The starting design is a nanobody modelled against an HTH hxlR-type domain-containing protein from Lactobacillaceae. All structures and binding outcomes here are model predictions, and experiments might show otherwise.

Target: MIENKKALSETNVITALSTLKGKWIIPILIQICAGNIHFGTLLRSVPNINPRSLAHSLKFLENEGVLQKEDCHTIPPKFAYHLTPKGNALKPILHALDDWTNDYH

Starting design: EVQLVESGGGLVQPGGSLRLSCAASGRTSGIAFMGWFRQAPGQEREFVALILLSEDTTDYSDSAKGRFTISRDNAKNTVYLQMNSLKPEDTGVYFCAAYDDEGEEPDYWGQGTQVTVSS

Numbering runs sequentially along each chain, not by an antibody scheme. Binder F33 (CDR1) and L52 (CDR2) lie against target F39, while CDR2 also meets target R44, P51 and P76. The acidic CDR3 reaches target R52, H56, K69, F79 and Y81. Every substitution is made in the binder, on the working design, the best so far.

## Step 1: Three loops

Are F33P, L52I and G103N together predicted to strengthen the binder's hold?

Result: No, predicted binding is far weaker. F33 and L52 both rest on target F39, and G103 in CDR3 grazes target A55. The variant has no reliable placement. Proline removes an aromatic ring and constrains the backbone, but no single substitution can be blamed.

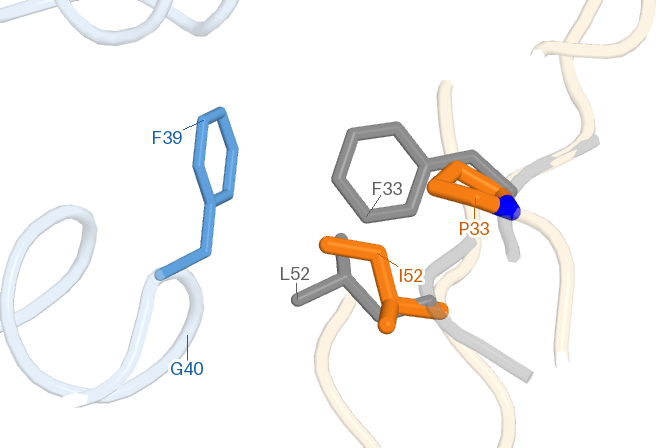
L52I and F33P, overlaid on the earlier pose near target F39 and G40, with old side chains gray, new ones orange and target residues blue. Dashes in these pictures mark polar contacts in a single prediction; only those that persist from model to model count as bonds in the text.

## Step 2: Position 55

Is the E55D variant expected to bind less well than the working design?

Result: Yes, much less well in the model. E55 in CDR2 touches target G40 and forms a salt bridge with target R44. Aspartate keeps the charge but is one carbon shorter, which may not suit this loop arrangement. Its own contacts are uncertain.

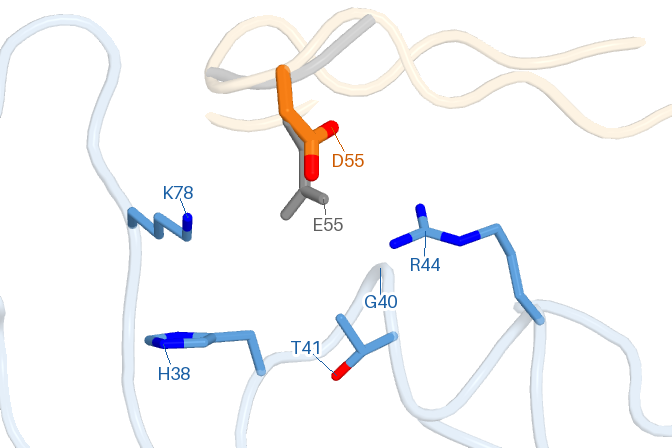
E55D, overlaid on the earlier pose near target G40 and R44.

## Step 3: Position 53

Does L53W weaken the modelled interaction?

Result: Yes, the predicted interaction weakens greatly. L53 in CDR2 sits against target loop residue P76. Tryptophan is also hydrophobic but may be too bulky here, and the model cannot settle on a complex.

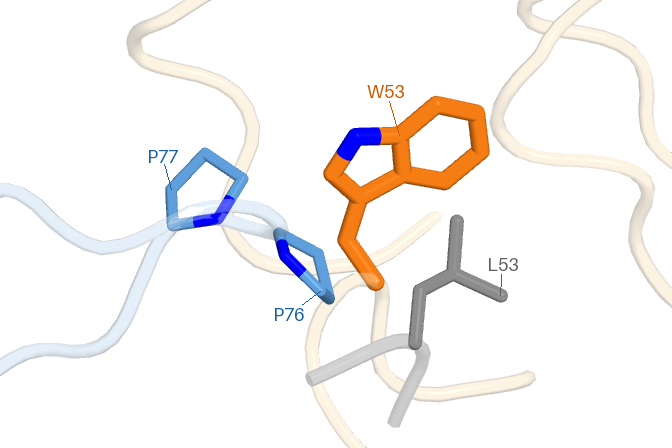
L53W beside target P76 and P77.

## Step 4: Position 102

Does E102M make this a weaker binder in the prediction?

Result: Yes, a far weaker one is predicted. E102 in CDR3 lies against target F39 and F79 and hydrogen-bonds to target Y81 and the F79 backbone. Methionine keeps the packing but loses both bonds, and a new salt bridge from E55 to target K78 does not compensate. The carboxylate appears to matter.

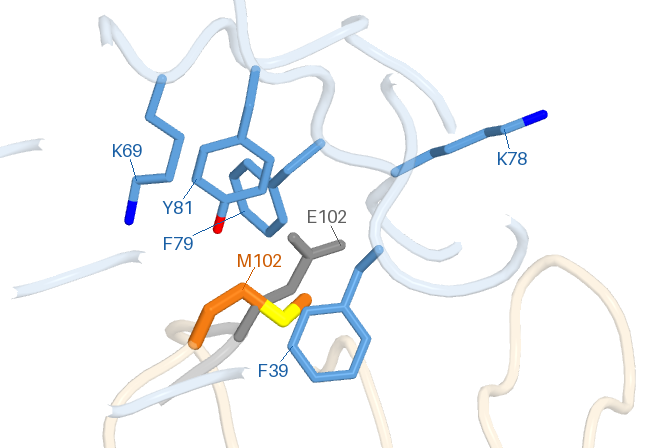
E102M among target F39, F79 and Y81.

## Step 5: Position 59

Should I expect D59V to boost binding?

Result: No, expect a decline. D59 in CDR2 touches target P51. Valine adds target L43, binder F47 reaches target P51, and E102 pairs with target K69. However, E55 loses its bridge to target R44, and E102 its bond to the target F79 backbone. These losses may outweigh the gains.

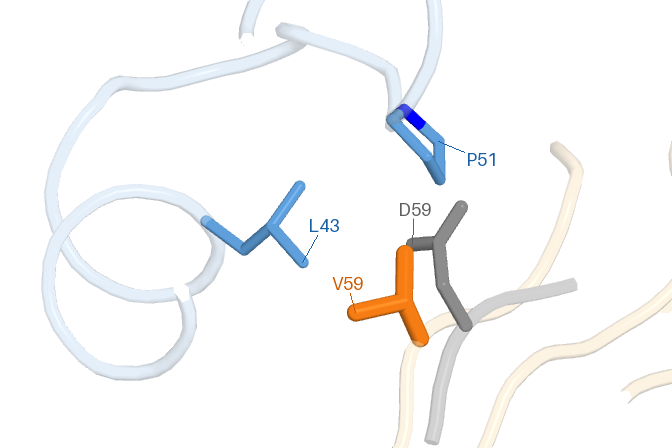
D59V near target L43 and P51.

## Step 6: Position 59

Going by the predictions, should D59E be avoided?

Result: Yes, computed binding drops sharply, and no dependable pose emerges. Glutamate preserves the charge, so its extra length may fit poorly beside target P51, where aspartate rests.

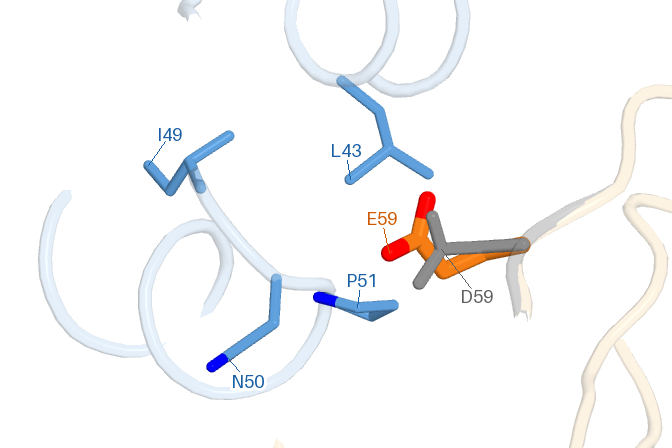
D59E, overlaid on the earlier pose near target N50 and P51.

## Step 7: Positions 30 and 50

Are G30T and L50F together predicted to strengthen the binder's hold?

Result: Yes, predicted binding strengthens, and both enter the working design. In CDR2, L50 touches target P51, while the larger F50 also reaches target F39, plausibly a good aromatic partner. In CDR1, threonine only brushes target P77, as glycine does. This step cannot divide the credit.

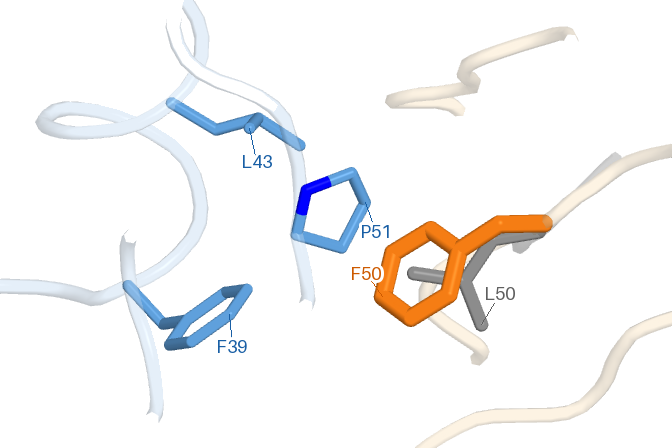
L50F among target F39, L43 and P51.

## Step 8: Positions 30, 52 and 102

Is the T30G, L52D, E102D variant expected to bind less well than the working design?

Result: Yes, far less well by prediction, with no trustworthy pose. Glycine returns near target P77, a charge replaces the leucine on target F39, and the acid bonding to target F79 and Y81 is shortened. Any of these could contribute.

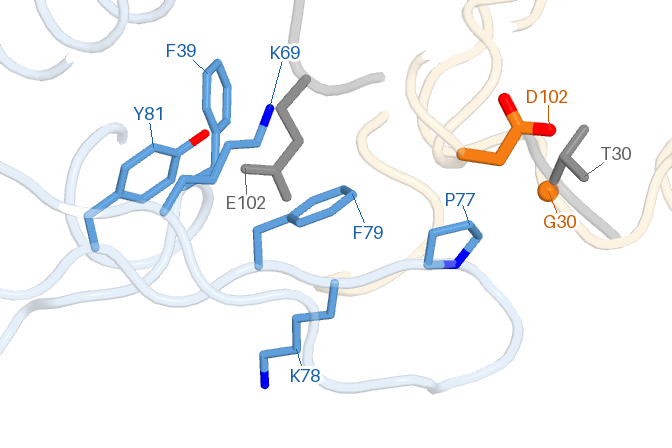
E102D and T30G, overlaid on the earlier pose near target P77, F79 and Y81.

## Step 9: Position 33

Does F33Y weaken the modelled interaction?

Result: Yes, the predicted interaction weakens. Either ring lies against target F39, and binder T57 gains contact with target G40, so the contacts do not explain the decline. The added hydroxyl may be awkward in nonpolar surroundings.

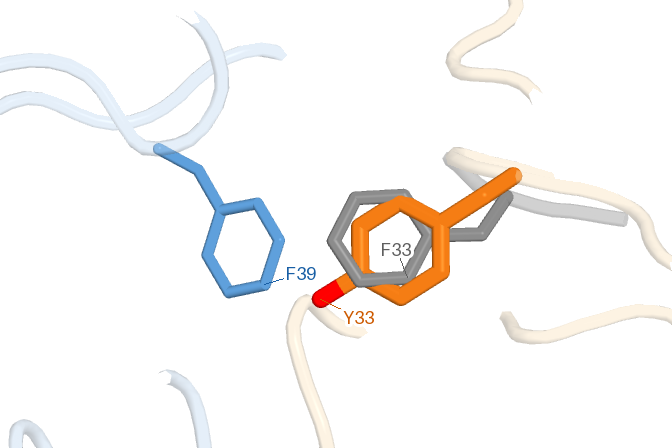
F33Y against target F39.

## Step 10: Positions 52 and 55

Do L52I and E55D make this a weaker binder in the prediction?

Result: Yes, the model makes it much weaker and cannot place it reliably. L52 meets target F39 and E55 pairs with target R44. Both substitutions keep the chemistry but alter the shape, which this version of CDR2 may not accommodate.

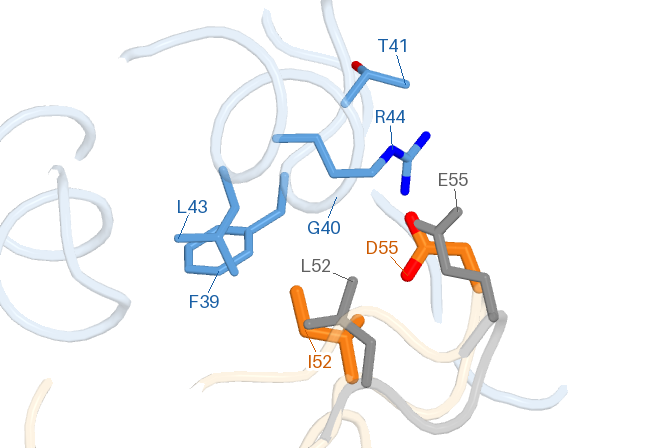
E55D and L52I, overlaid on the earlier pose near target F39 and R44.

## Step 11: Positions 31, 52 and 57

Should I expect I31T, L52R and T57N to boost binding?

Result: No, expect a steep decline. I31 in CDR1 skims target P76 and P77, L52 covers target F39, and T57 in CDR2 touches target L43 and hydrogen-bonds to target R44. The variant's pose is uncertain. Arginine could be repelled by target R44, though its effect is not isolated.

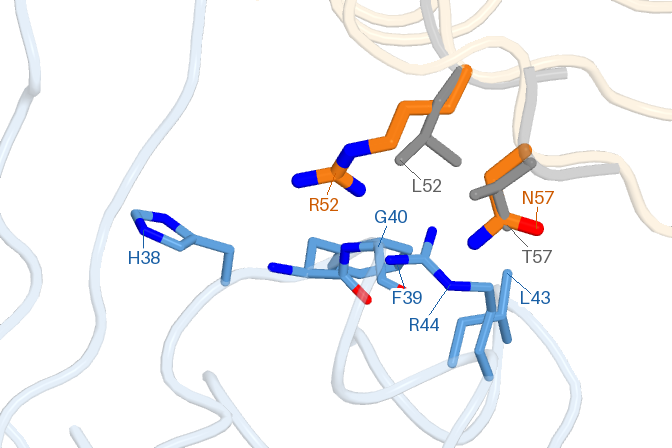
L52R and T57N, overlaid on the earlier pose near target F39, L43 and R44.

## Step 12: Positions 30 and 52

Going by the predictions, should T30G with L52I be avoided?

Result: Yes, computed binding falls a long way. The pair removes the threonine near target P77 and reshapes the side chain on target F39. Without a credible pose, the contacts cannot show which matters.

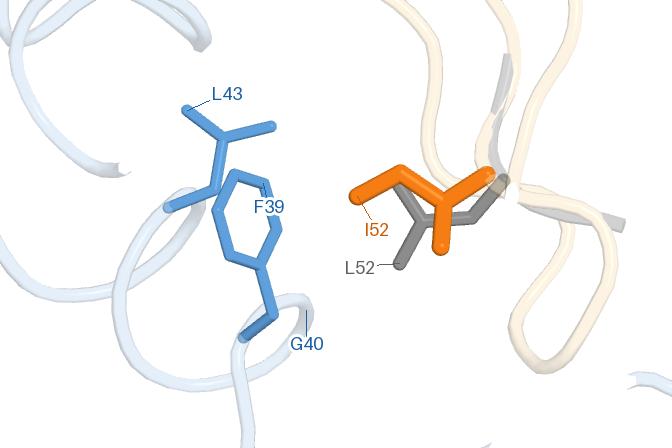
L52I, overlaid on the earlier pose near target F39, G40 and L43.

## Step 13: Position 30

Is T30G alone predicted to strengthen the binder's hold?

Result: No, predicted binding is far weaker and the placement unreliable. T30 scarcely meets target P77, so it may instead help by restraining CDR1, which glycine leaves flexible. This reversal could alone account for steps 8 and 12, and it shows that L50F is not sufficient for the gain in step 7.

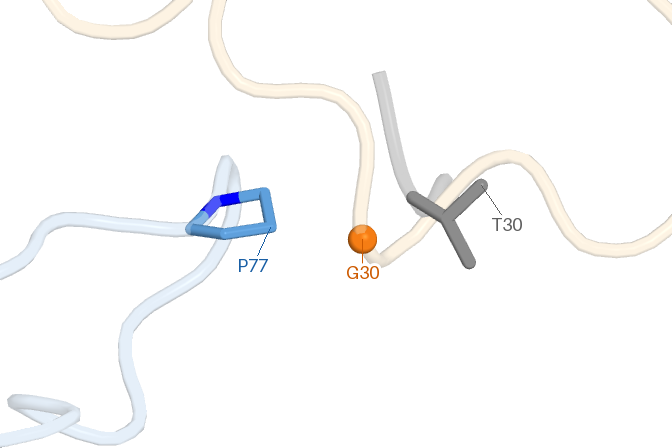
T30G near target P77.

## Step 14: Positions 32, 50 and 52

Is the A32V, F50L, L52I variant expected to bind less well than the working design?

Result: No, it is predicted to bind better, and all three are carried forward. V32 in CDR1 packs against target P77, which alanine hardly reaches. L50 keeps target P51 but gives up target F39, which I52 still touches.

Binder S54 gains target P76 and K78, and E55 trades its bridge to target R44 for a backbone bond to target G40. T57 loses target L43, and E102 its bond to the target F79 backbone. The credit cannot be assigned, but L52I evidently can work with these neighbours.

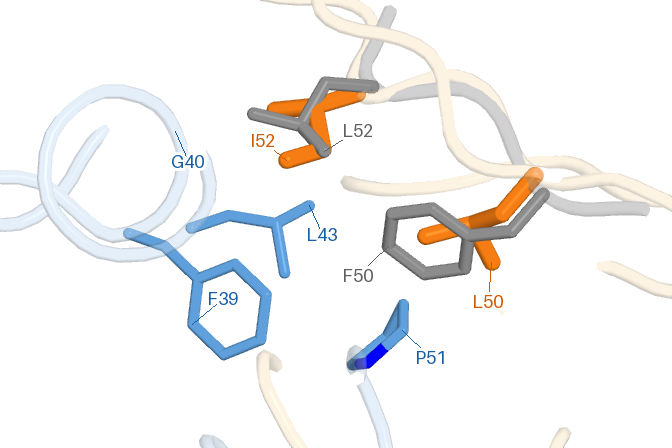
L52I and F50L near target F39 and P51.

## Step 15: Position 55

Does E55D weaken the modelled interaction?

Result: No, the predicted interaction tightens, and D55 joins the working design. E55 here touches target G40 and K78 and bonds to the backbone of target G40 and T41. Aspartate exchanges these for a salt bridge with target R44, while S54 leaves target P76.

In steps 2 and 10, glutamate already makes that bridge. The shorter acid may therefore help only where the loop leaves glutamate unpaired with target R44.

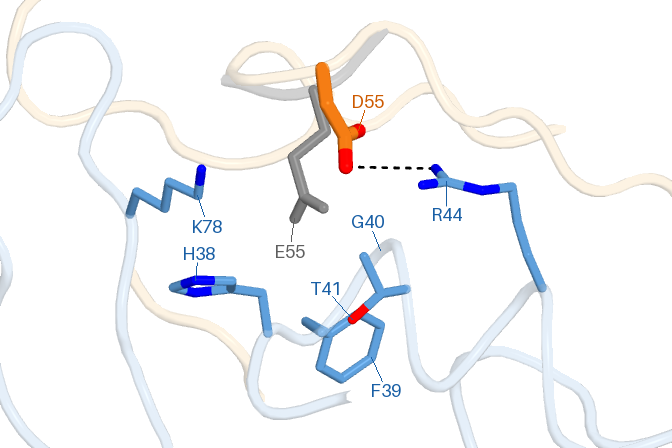
E55D near target G40, T41, R44 and K78.

## Step 16: Positions 102 and 104

Do E102V and E104D make this a weaker binder in the prediction?

Result: Yes, a weaker one is predicted. V102 keeps target F39 and F79 and adds target A55, but cannot hydrogen-bond to target Y81. E104 in CDR3 contacts target R52, A55 and H56, with a salt bridge to the first and a hydrogen bond to the last. D104 merely touches target R52. Although V32 gains target F79, the lost polar bonds probably cost more.

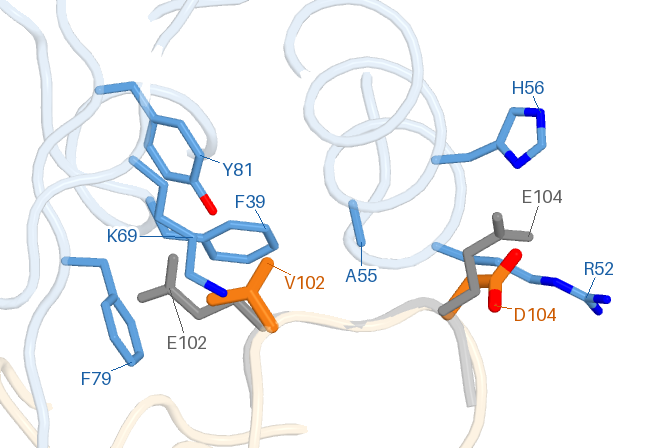
E102V and E104D near target R52, H56, F79 and Y81.

## What this target wants

The best design comes from step 15 and carries G30T, A32V, L52I and E55D. Its interface is confidently modelled, and its predicted binding is far better than the start's.

Final design: EVQLVESGGGLVQPGGSLRLSCAASGRTSTIVFMGWFRQAPGQEREFVALIILSDDTTDYSDSAKGRFTISRDNAKNTVYLQMNSLKPEDTGVYFCAAYDDEGEEPDYWGQGTQVTVSS

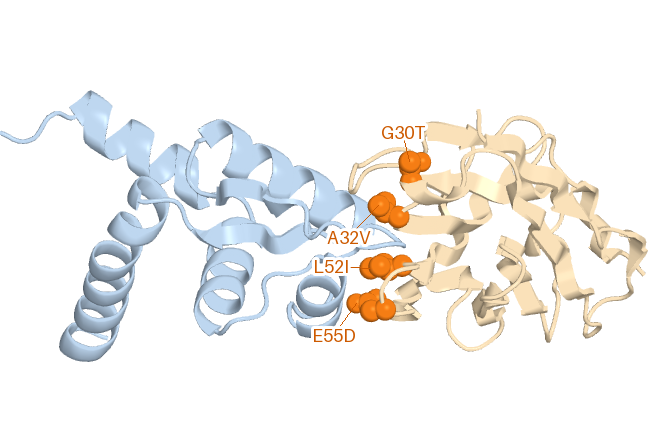
The final complex, with the target pale blue, the binder pale orange and side chains that differ from the start as orange spheres.

The predictions favor a nonpolar centre: binder F33 and I52 on target F39, L50 on target P51, and V32 and L53 on target P77 and P76. They also favor threonine over glycine at binder position 30, despite its minimal contact.

Around that centre, they favor acids of suitable reach. Binder D55 pairs with target R44, supported by T57. D101 pairs with target K69, and E104 and E105 with target R52. E102 bonds to target Y81, and aspartate is the preferred residue tried at binder position 59.

They argue against tryptophan at binder position 53, tyrosine at 33 and nonpolar replacements at 102. Charges at 52 are doubtful, though tested only in combination. Even conservative substitutions such as L52I and E55D need judging alongside their neighbours.